Q: What surface of the target does the binder cover?

A: The target is a DUF1398 domain-containing protein, and the binder, a nanobody, covers a largely hydrophobic patch formed by a helix and neighbouring strands and loops, with charged residues at its edges. Both the structures and the binding effects are computational estimates that experiments would have to confirm.

Q: The target sequence is: MDDHQQNIARQCLEGAERGSMSFPQIIGRLIEAGFESYSVDFRRATAVYYLPDGQGIELVCRASTVAVAPDFDVAAIRVAIGEAQALVPGYSYNGFCDKVRRAGCAGYMVSFPGRRAVYYGRTAETHVETFPPQA

The starting nanobody is: EVQLVESGGGVVQPGGSLRLSCVASRIIVSNYWMAWYRQTPGNQRDWLATIVTNGSTYYADSVKGRFTVSRDNAKNTVYLQMNSLRPEDTALYYCRDLFISYWGQGTLVTVSS

Structure prediction before any mutation:
């Protein structure tokens, strides 16, 4: 993994956390750089960005005091996703992350070839969000 | 199989305008996140713009305010309106689903005096 690819991953994480990049902008930049997927682990506060050959860069995310709830509340997770997709007033990536932590989301992954994000709980329950969303 | 055909490229003077078209077959463009990229001589490939399923649009900083992505669902076509063109915008322009990992033929835009 070259220095340019590592810098793009850092810029995308920073852009998400500062609110300076939207999700479609982040995806466009990551695909441009050759990434195939990334994962966020809310308990470790890390994100890993993967190349097709299995190489990855692990970055430290914003620290949060919001614990990941033990139960997976899929309804609350879907509401938070809907707010993020609609860019409701007051939306921020950090706010979204705290909402899904309270709802029991332990992490998520985004797959570009799979056209989806998978949110998972401490219970191994999942919610899959496809791109485009299914009706 | 899905095909995306880019057109509308040409030679234009600095400050001029062009509208690129991307006609799709075997997919309905309003059901996908559609994106424009460009590639300059020297193998630089840059993301420019995306239109998502609900019609919201997103732009790279380098083109924000000058380029507009749109679609016409009746024609199953995605457009890129390019205004205030600069010599730096000279490139081969591609339309794609944001998540597809292949590139078509593209359409060449040349901005020169």
């Amino acid at each position: 993994m070259d220095d340019h690819q590592q810098n793009i991953a850092r810029q995308c994480l920073e852009g998400a956390e500062r609110g300076s990049m939207s999700f479609p902008q982040i995806i466009g930049r990551l695909i441009e750089a050759g990434f195939e997927s990334y994962s966020v682990d809310f308990r470790r506060a890390t994100a890993v960005y993967y190349l097709p050959d299995g190489q990855g860069i692990e970055l430290v995310c914003r620290a949060s005091t919001v614990a990941v709830a033990p139960d997976f509340d899929v309804a609350a997770i879907r509401v938070a996703i809907g707010e993020a997709q609609a860019l409701v007033p007051g939306y921020s990536y950090n706010g979204f992350c705290d909402k899904v932590r309270r709802a029991g989301c332990a992490g998520y992954m985004v797959s570009f070839p799979g056209r989806r994000a998978v949110y998972y709980g401490r219970t191994a329950e999942t919610h899959v969000e496809t791109f485009p969303p299914q009706a | 199989e899905v095909q995306l055909v880019e057109s509308g490229g040409g030679v234009v003077q600095p400050g001029g305008s062009l509208r690129l078209s991307c006609v799709a077959s075997r997919i309905i463009v309003s059901n996908y996140w559609m994106a424009w990229y460009r590639q300059t001589p020297g193998n630089q490939r840059d993301w420019l713009a995306t239109i998502v399923t609900n019609g919201s649009t997103y732009y790279a900083d380098s083109v924000k305010g000058r380029f507009t992505v749109s679609r016409d669902n009746a024609k199953n076509t995605v457009y890129l309106q390019m205004n205030s063109l600069r010599p730096e915008d000279t490139a081969l322009y591609y339309c794609r689903d944001l998540f597809i990992s292949y590139w078509g033929q593209g359409t060449l835009v040349t901005v020169s005096s």

How are residues numbered?

A: Sequentially along each chain, without any antibody numbering scheme.

Q: The first trial is N31D+F99Y. The binder's N31, in CDR1, grazes target P132, while its F99, in CDR3, nestles against target I27, F112, R115 and F131. What happens?

A: The variant is predicted to bind worse, and the model cannot place it reliably. A hydroxyl may be unwelcome among those mostly nonpolar neighbours, though the new aspartate could also be responsible. The starting design remains the current lead.

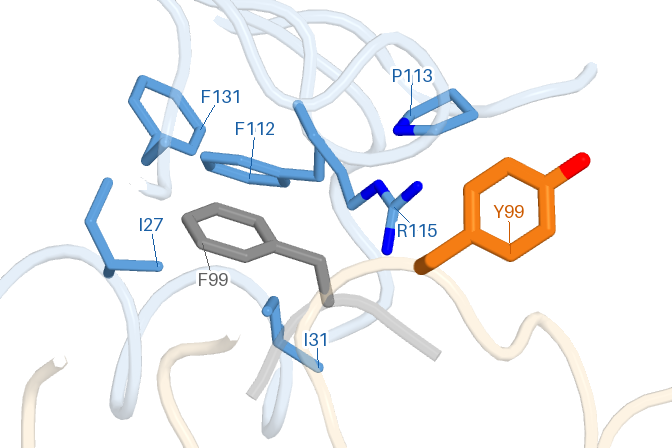
F99Y beside target I27, F112, R115 and F131, with the old side chain gray, the new one orange and target residues blue. Each close-up shows one of several predicted models, with close polar atoms joined by dashes; the description keeps to bonds found in a majority of the models.

Q: What about Y32L+Y58S? The binder's Y32, in CDR1, rests against target R115, and its Y58, in CDR2, against target S22 and P24.

A: The modelled interface improves, and this becomes the current lead. Binder L32 only brushes target R115 and P132, and S58 keeps faint contact with S22 and P24. Elsewhere, binder R96 gains a salt bridge to target E32, and binder D46 no longer sits near that like charge, although binder Y59 loses its backbone hydrogen bond to target Q25. The charge changes may help, but this trial cannot separate the edits.

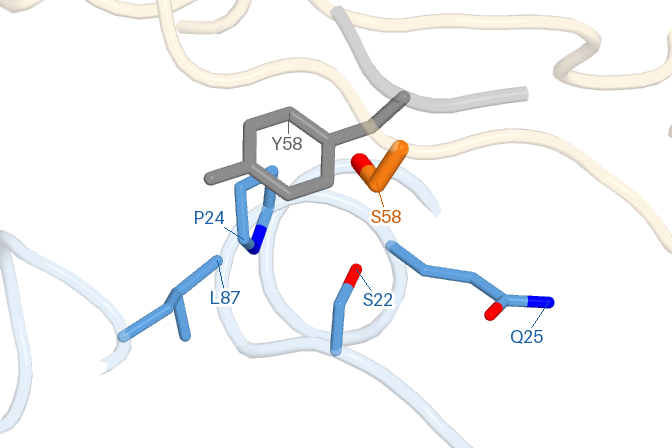
Y58S with target S22, P24, Q25 and L87.

Q: Next is S58M+I100L. Binder S58 skims target S22 and P24, and binder I100, in CDR3, leans on target R115.

A: This is expected to be a much weaker binder, with no dependable placement. Both new side chains are hydrophobic, so shape may be the difficulty, at either site.

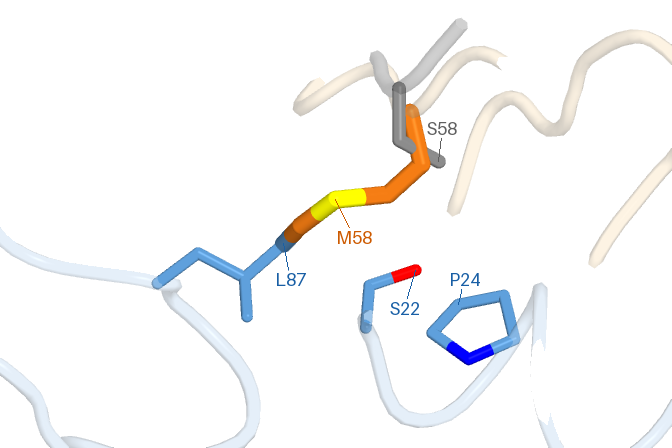
S58M near target S22, P24 and L87.

Q: What does N31R do, at the binder position that grazes target P132?

A: It is predicted to bind worse. The arginine also just grazes P132, and binder W33 gains contact with that proline. These contacts do not explain the loss.

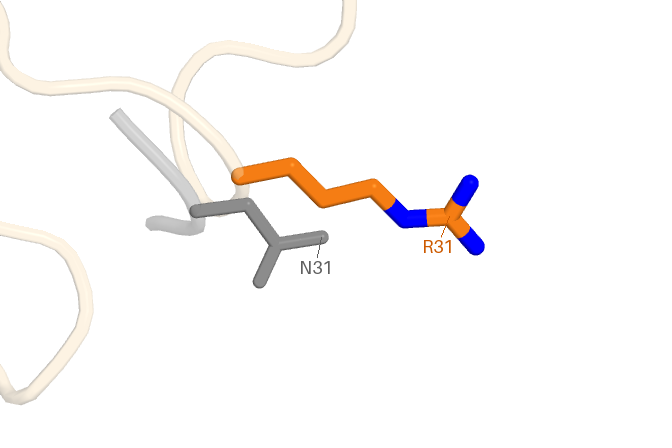
N31R, with no target residue close enough to be drawn.

Q: And L32R+W33M? Binder L32 lightly touches target R115 and P132, while binder W33 lies against target F23, P24 and F131.

A: The modelled interface deteriorates sharply, leaving the binding mode uncertain. The arginine would bring positive charge near target R115, and methionine lacks tryptophan's broad face for meeting aromatic rings. Either could hurt.

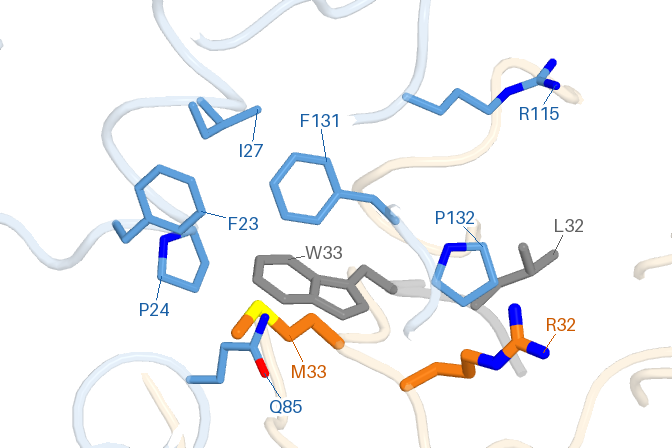
L32R+W33M with target F23, P24, R115, F131 and P132.

Q: S58Y restores tyrosine where the binder's serine skims target S22 and P24. How does it compare?

A: It is expected to be a stronger binder and becomes the current lead. The ring again covers S22 and P24, probably because a flat aromatic face suits proline. Binder Y37 regains a hydrogen bond to the backbone of target G28, and binder W47 meets G28 again. The gain comes despite losing the R96 salt bridge and returning D46 to the vicinity of target E32. Only Y32L now differs from the start, so that edit is favorable by itself.

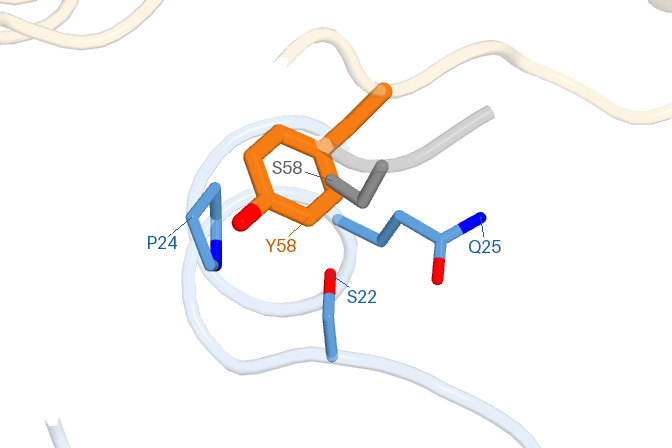
S58Y beside target S22, P24 and Q25.

Q: Consider Y59Q+F99T. Binder Y59, in CDR2, makes a backbone hydrogen bond to target Q25, and binder F99 sits among target I27, F112, R115 and F131.

A: Predicted binding is far worse, and no trustworthy arrangement emerges. A backbone bond could in principle survive a new side chain, so small, polar threonine replacing the ring is the likelier cause, though it is not isolated.

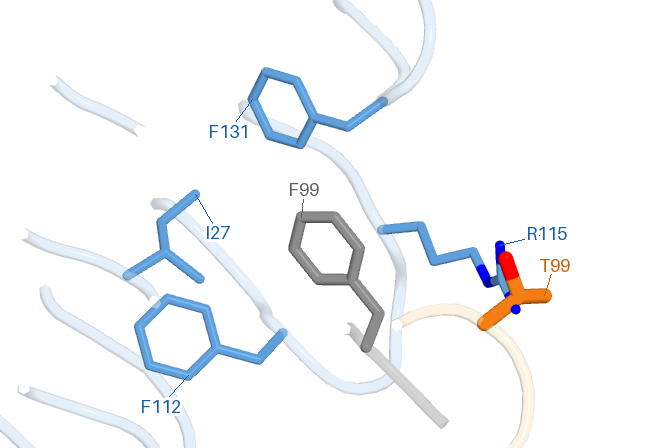
F99T laid onto the earlier design's pose, with target I27, F112, R115 and F131.

Q: Y59T+F99M alters those same binder positions, with the same starting contacts. What follows?

A: Again the modelled interface deteriorates greatly, with no settled position. Methionine is hydrophobic but flexible, and may not reproduce a ring's fit. Losing the tyrosine could also matter.

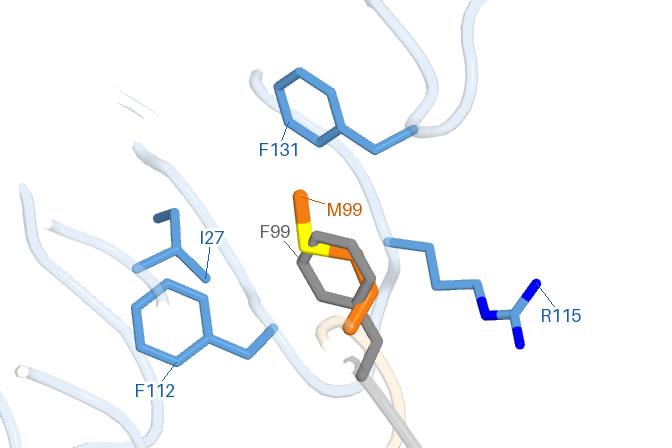
F99M among target I27, F112, R115 and F131.

Q: What about L98F? The binder's L98, in CDR3, contacts I27 and I31 on the target helix.

A: That variant is predicted to bind much worse, and its placement is unreliable. The edit keeps the site nonpolar, so the larger ring perhaps fits poorly in these particular surroundings.

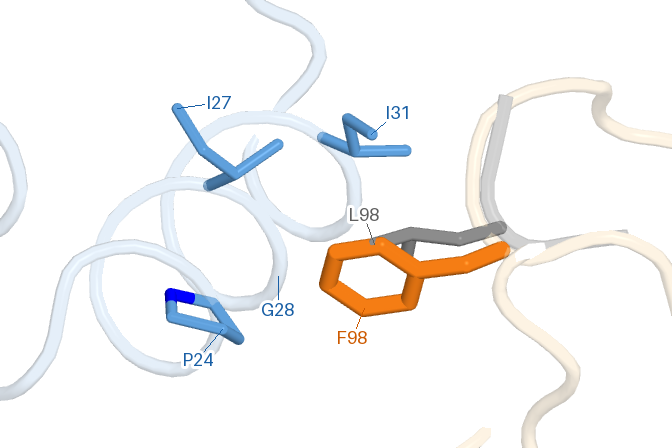
L98F beside target P24, I27, G28 and I31.

Q: Then comes L98V+I100Y, where binder L98 meets target I27 and I31, and binder I100 meets target R115.

A: A much weaker binder is expected, without a credible pose. Valine may fall short of the helix, or tyrosine may be too bulky beside R115.

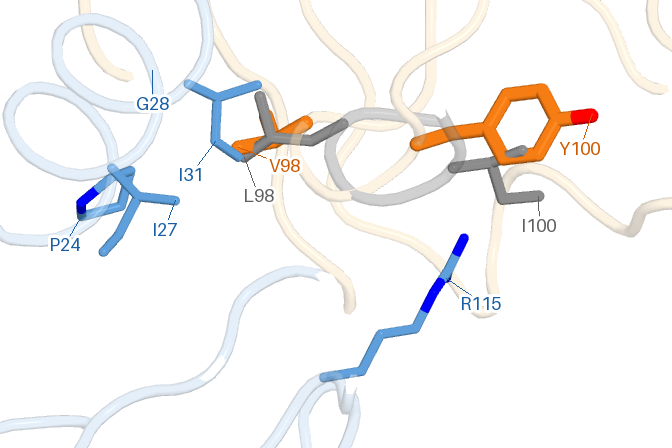
L98V+I100Y with target P24, I27, G28, I31 and R115.

Q: How does F99V+I100V fare? Both binder residues touch target R115, and F99 also reaches I27, F112 and F131.

A: It is predicted to bind far worse, and the complex is poorly defined. Both side chains shrink, plausibly leaving hydrophobic surface uncovered.

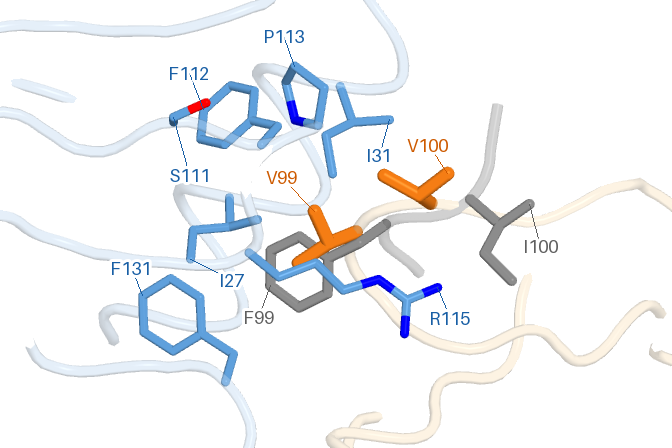
F99V+I100V near target I27, F112, P113, R115 and F131.

Q: Y58H+F99I changes the binder's ring over target S22 and P24, and its ring among target I27, F112, R115 and F131. What is the result?

A: The modelled interface deteriorates badly, and the nanobody finds no clear position. Histidine is smaller and more polar than tyrosine, while isoleucine is branched rather than flat. Either might spoil the fit.

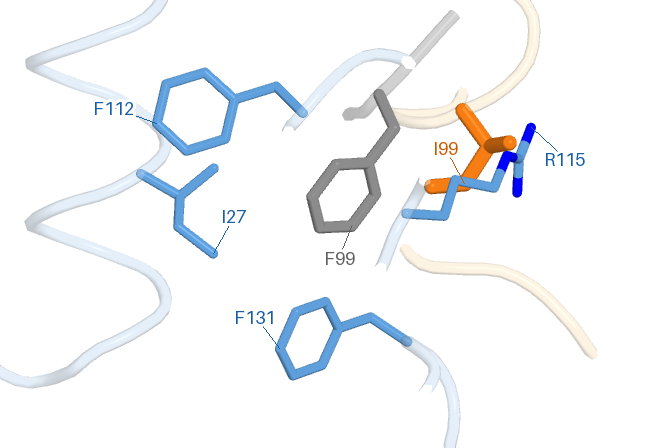
F99I superimposed on the earlier design's pose, with target I27, F112, R115 and F131.

Q: In D97N+L98N, binder D97, in CDR3, starts with a salt bridge to target R115, and binder L98 lies against target I27 and I31. What changes?

A: This is expected to be a far weaker binder, with doubtful geometry. One asparagine removes the charge that pairs with R115, and the other puts a polar amide beside isoleucines. Both are plausible costs.

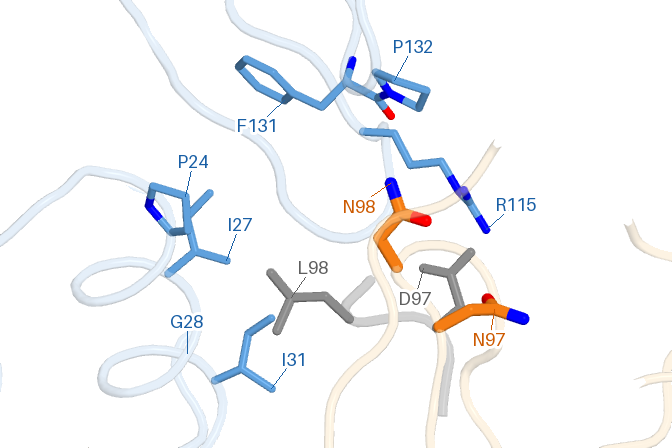
D97N+L98N laid onto the earlier design's pose, near target P24, I27, I31 and R115.

Q: And D97W+F99V? Binder D97 pairs with target R115, which binder F99 touches along with I27, F112 and F131.

A: Binding is predicted to be much worse, and no convincing complex forms in the model. Tryptophan cannot make the salt bridge, and valine offers less surface than phenylalanine, but their effects cannot be told apart.

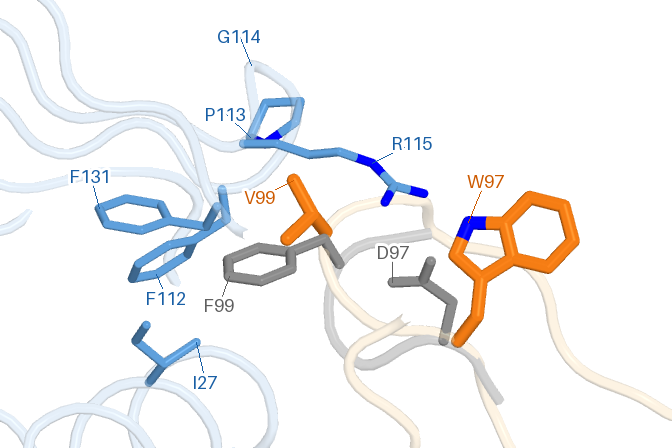
F99V+D97W placed on the earlier design's pose, with target I27, F112, R115 and F131.

Q: What about V52L+L98F? Binder V52, in CDR2, touches target P24, and binder L98 touches target I27 and I31.

A: The modelled interface improves greatly, making this the current lead. Binder L52 keeps the P24 contact, and F98 spreads across target P24, I27, G28 and I31. Binder Y37 trades its G28 hydrogen bond and E32 contact for contact with target I31, and binder W33 leaves P24.

Since L98F alone fares so poorly, its effect depends on position 52. Both new residues meet P24, so leucine may adjust the fit enough for the ring to lie over G28, where the missing side chain leaves room. V52L is not tested alone, so the credit belongs to the pair.

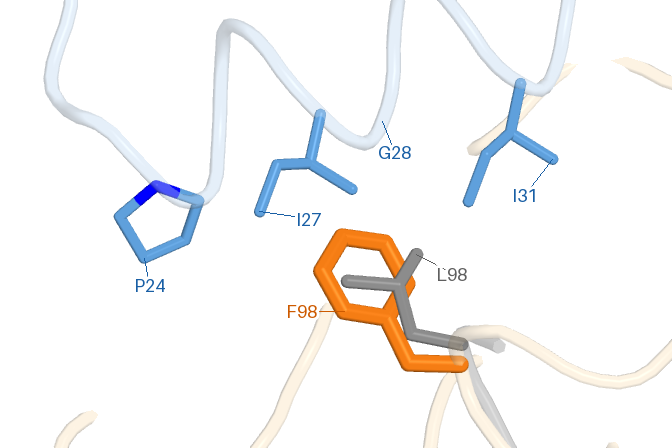
L98F with target P24, I27, G28 and I31.

Q: Next is I100N. Binder I100 now rests against target P113 and R115.

A: The variant is predicted to bind far worse, with no reliable pose. Asparagine is similar in size but polar, and probably a poor partner for the proline ring and the hydrocarbon stem of arginine.

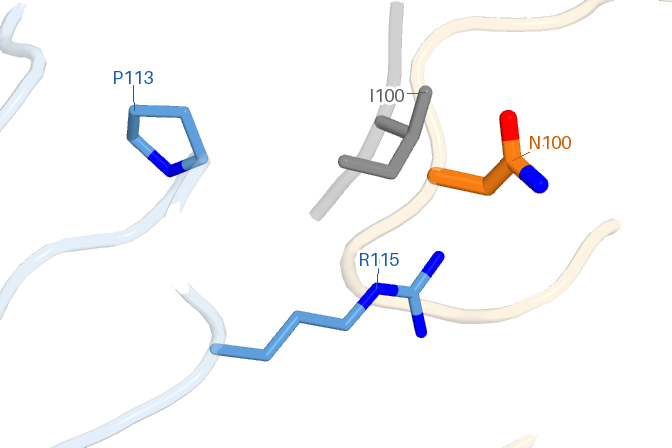
I100N beside target P113 and R115.

Q: What does N31I+F98Y do? Binder N31 grazes target P132, and binder F98 covers target P24, I27, G28 and I31.

A: It is expected to be a much weaker binder, and its orientation is unresolved. The added hydroxyl may lack room or a partner against the helix, although the isoleucine in CDR1 could contribute.

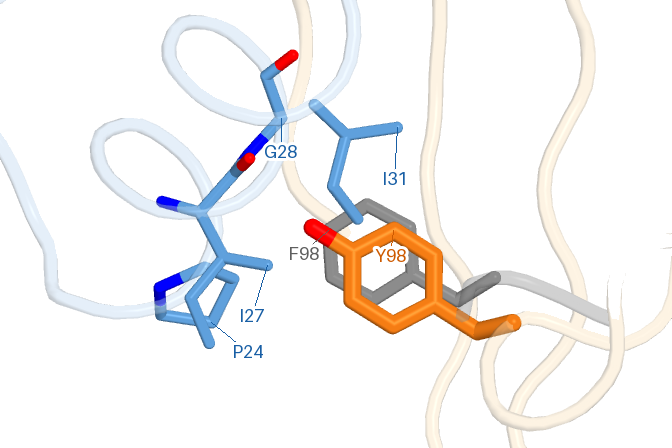
F98Y overlaid on the earlier design's pose, with target P24, I27, G28 and I31.

Q: And Y58E+D97M? Binder Y58 lies over target S22 and P24, and binder D97 forms the salt bridge with target R115.

A: The modelled interface deteriorates severely, with no well-supported placement. Glutamate replaces a ring with a charge beside proline, and methionine gives up the ion pair. Either loss could account for it.

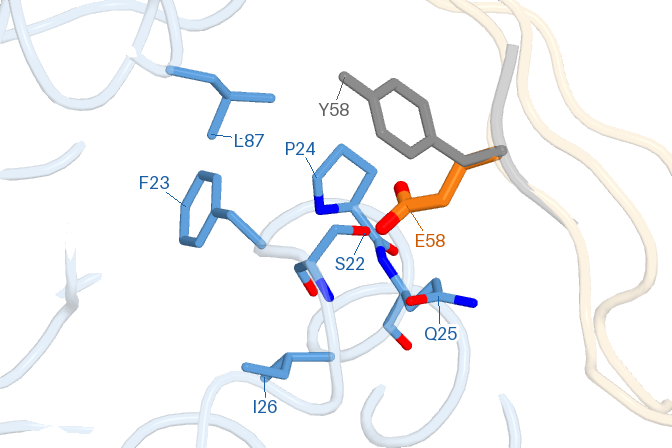
Y58E laid onto the earlier design's pose, near target S22, F23, P24 and Q25.

Q: Which design is best overall?

A: The one carrying Y32L+V52L+L98F. It is predicted to bind far better than the start, and its interface is modelled with confidence.

Its sequence is: EVQLVESGGGVVQPGGSLRLSCVASRIIVSNLWMAWYRQTPGNQRDWLATILTNGSTYYADSVKGRFTVSRDNAKNTVYLQMNSLRPEDTALYYCRDFFISYWGQGTLVTVSS

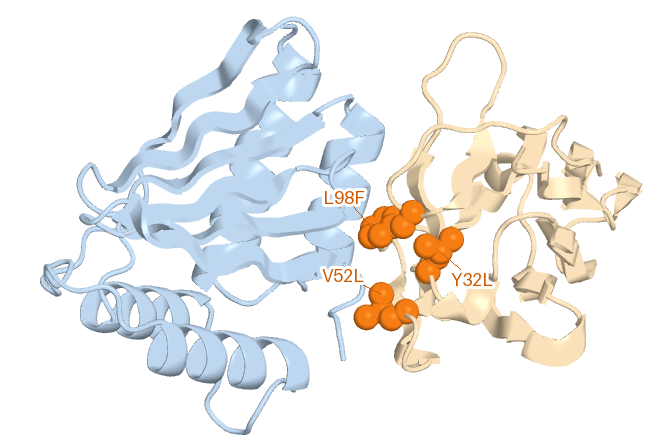
The final complex, with the target pale blue, the binder pale orange and side chains that differ from the start as orange spheres.

Q: What does this target want from a binder?

A: The predictions favor close-fitting hydrophobic cover. On the binder, that means F98 together with L52 against the target helix around P24, F99 among target I27, F112, R115 and F131, and I100 against target P113 and R115. Binder W33 supplies an aromatic face for target F23, F131 and P132, and Y58 supplies one for target S22 and P24. At binder position 32, leucine is preferred to tyrosine.

The modelled polar anchors are binder D97, paired with target R115, and backbone hydrogen bonds from binder Y59 and W47 to target Q25 and E32.

The predictions argue against asparagine at binder position 100, serine at 58, arginine at 31, and phenylalanine at 98 while 52 remains valine. Every variant replacing W33, D97 or F99 also fares worse, so those seem worth keeping, although each such replacement comes with another edit and its own cost remains an inference.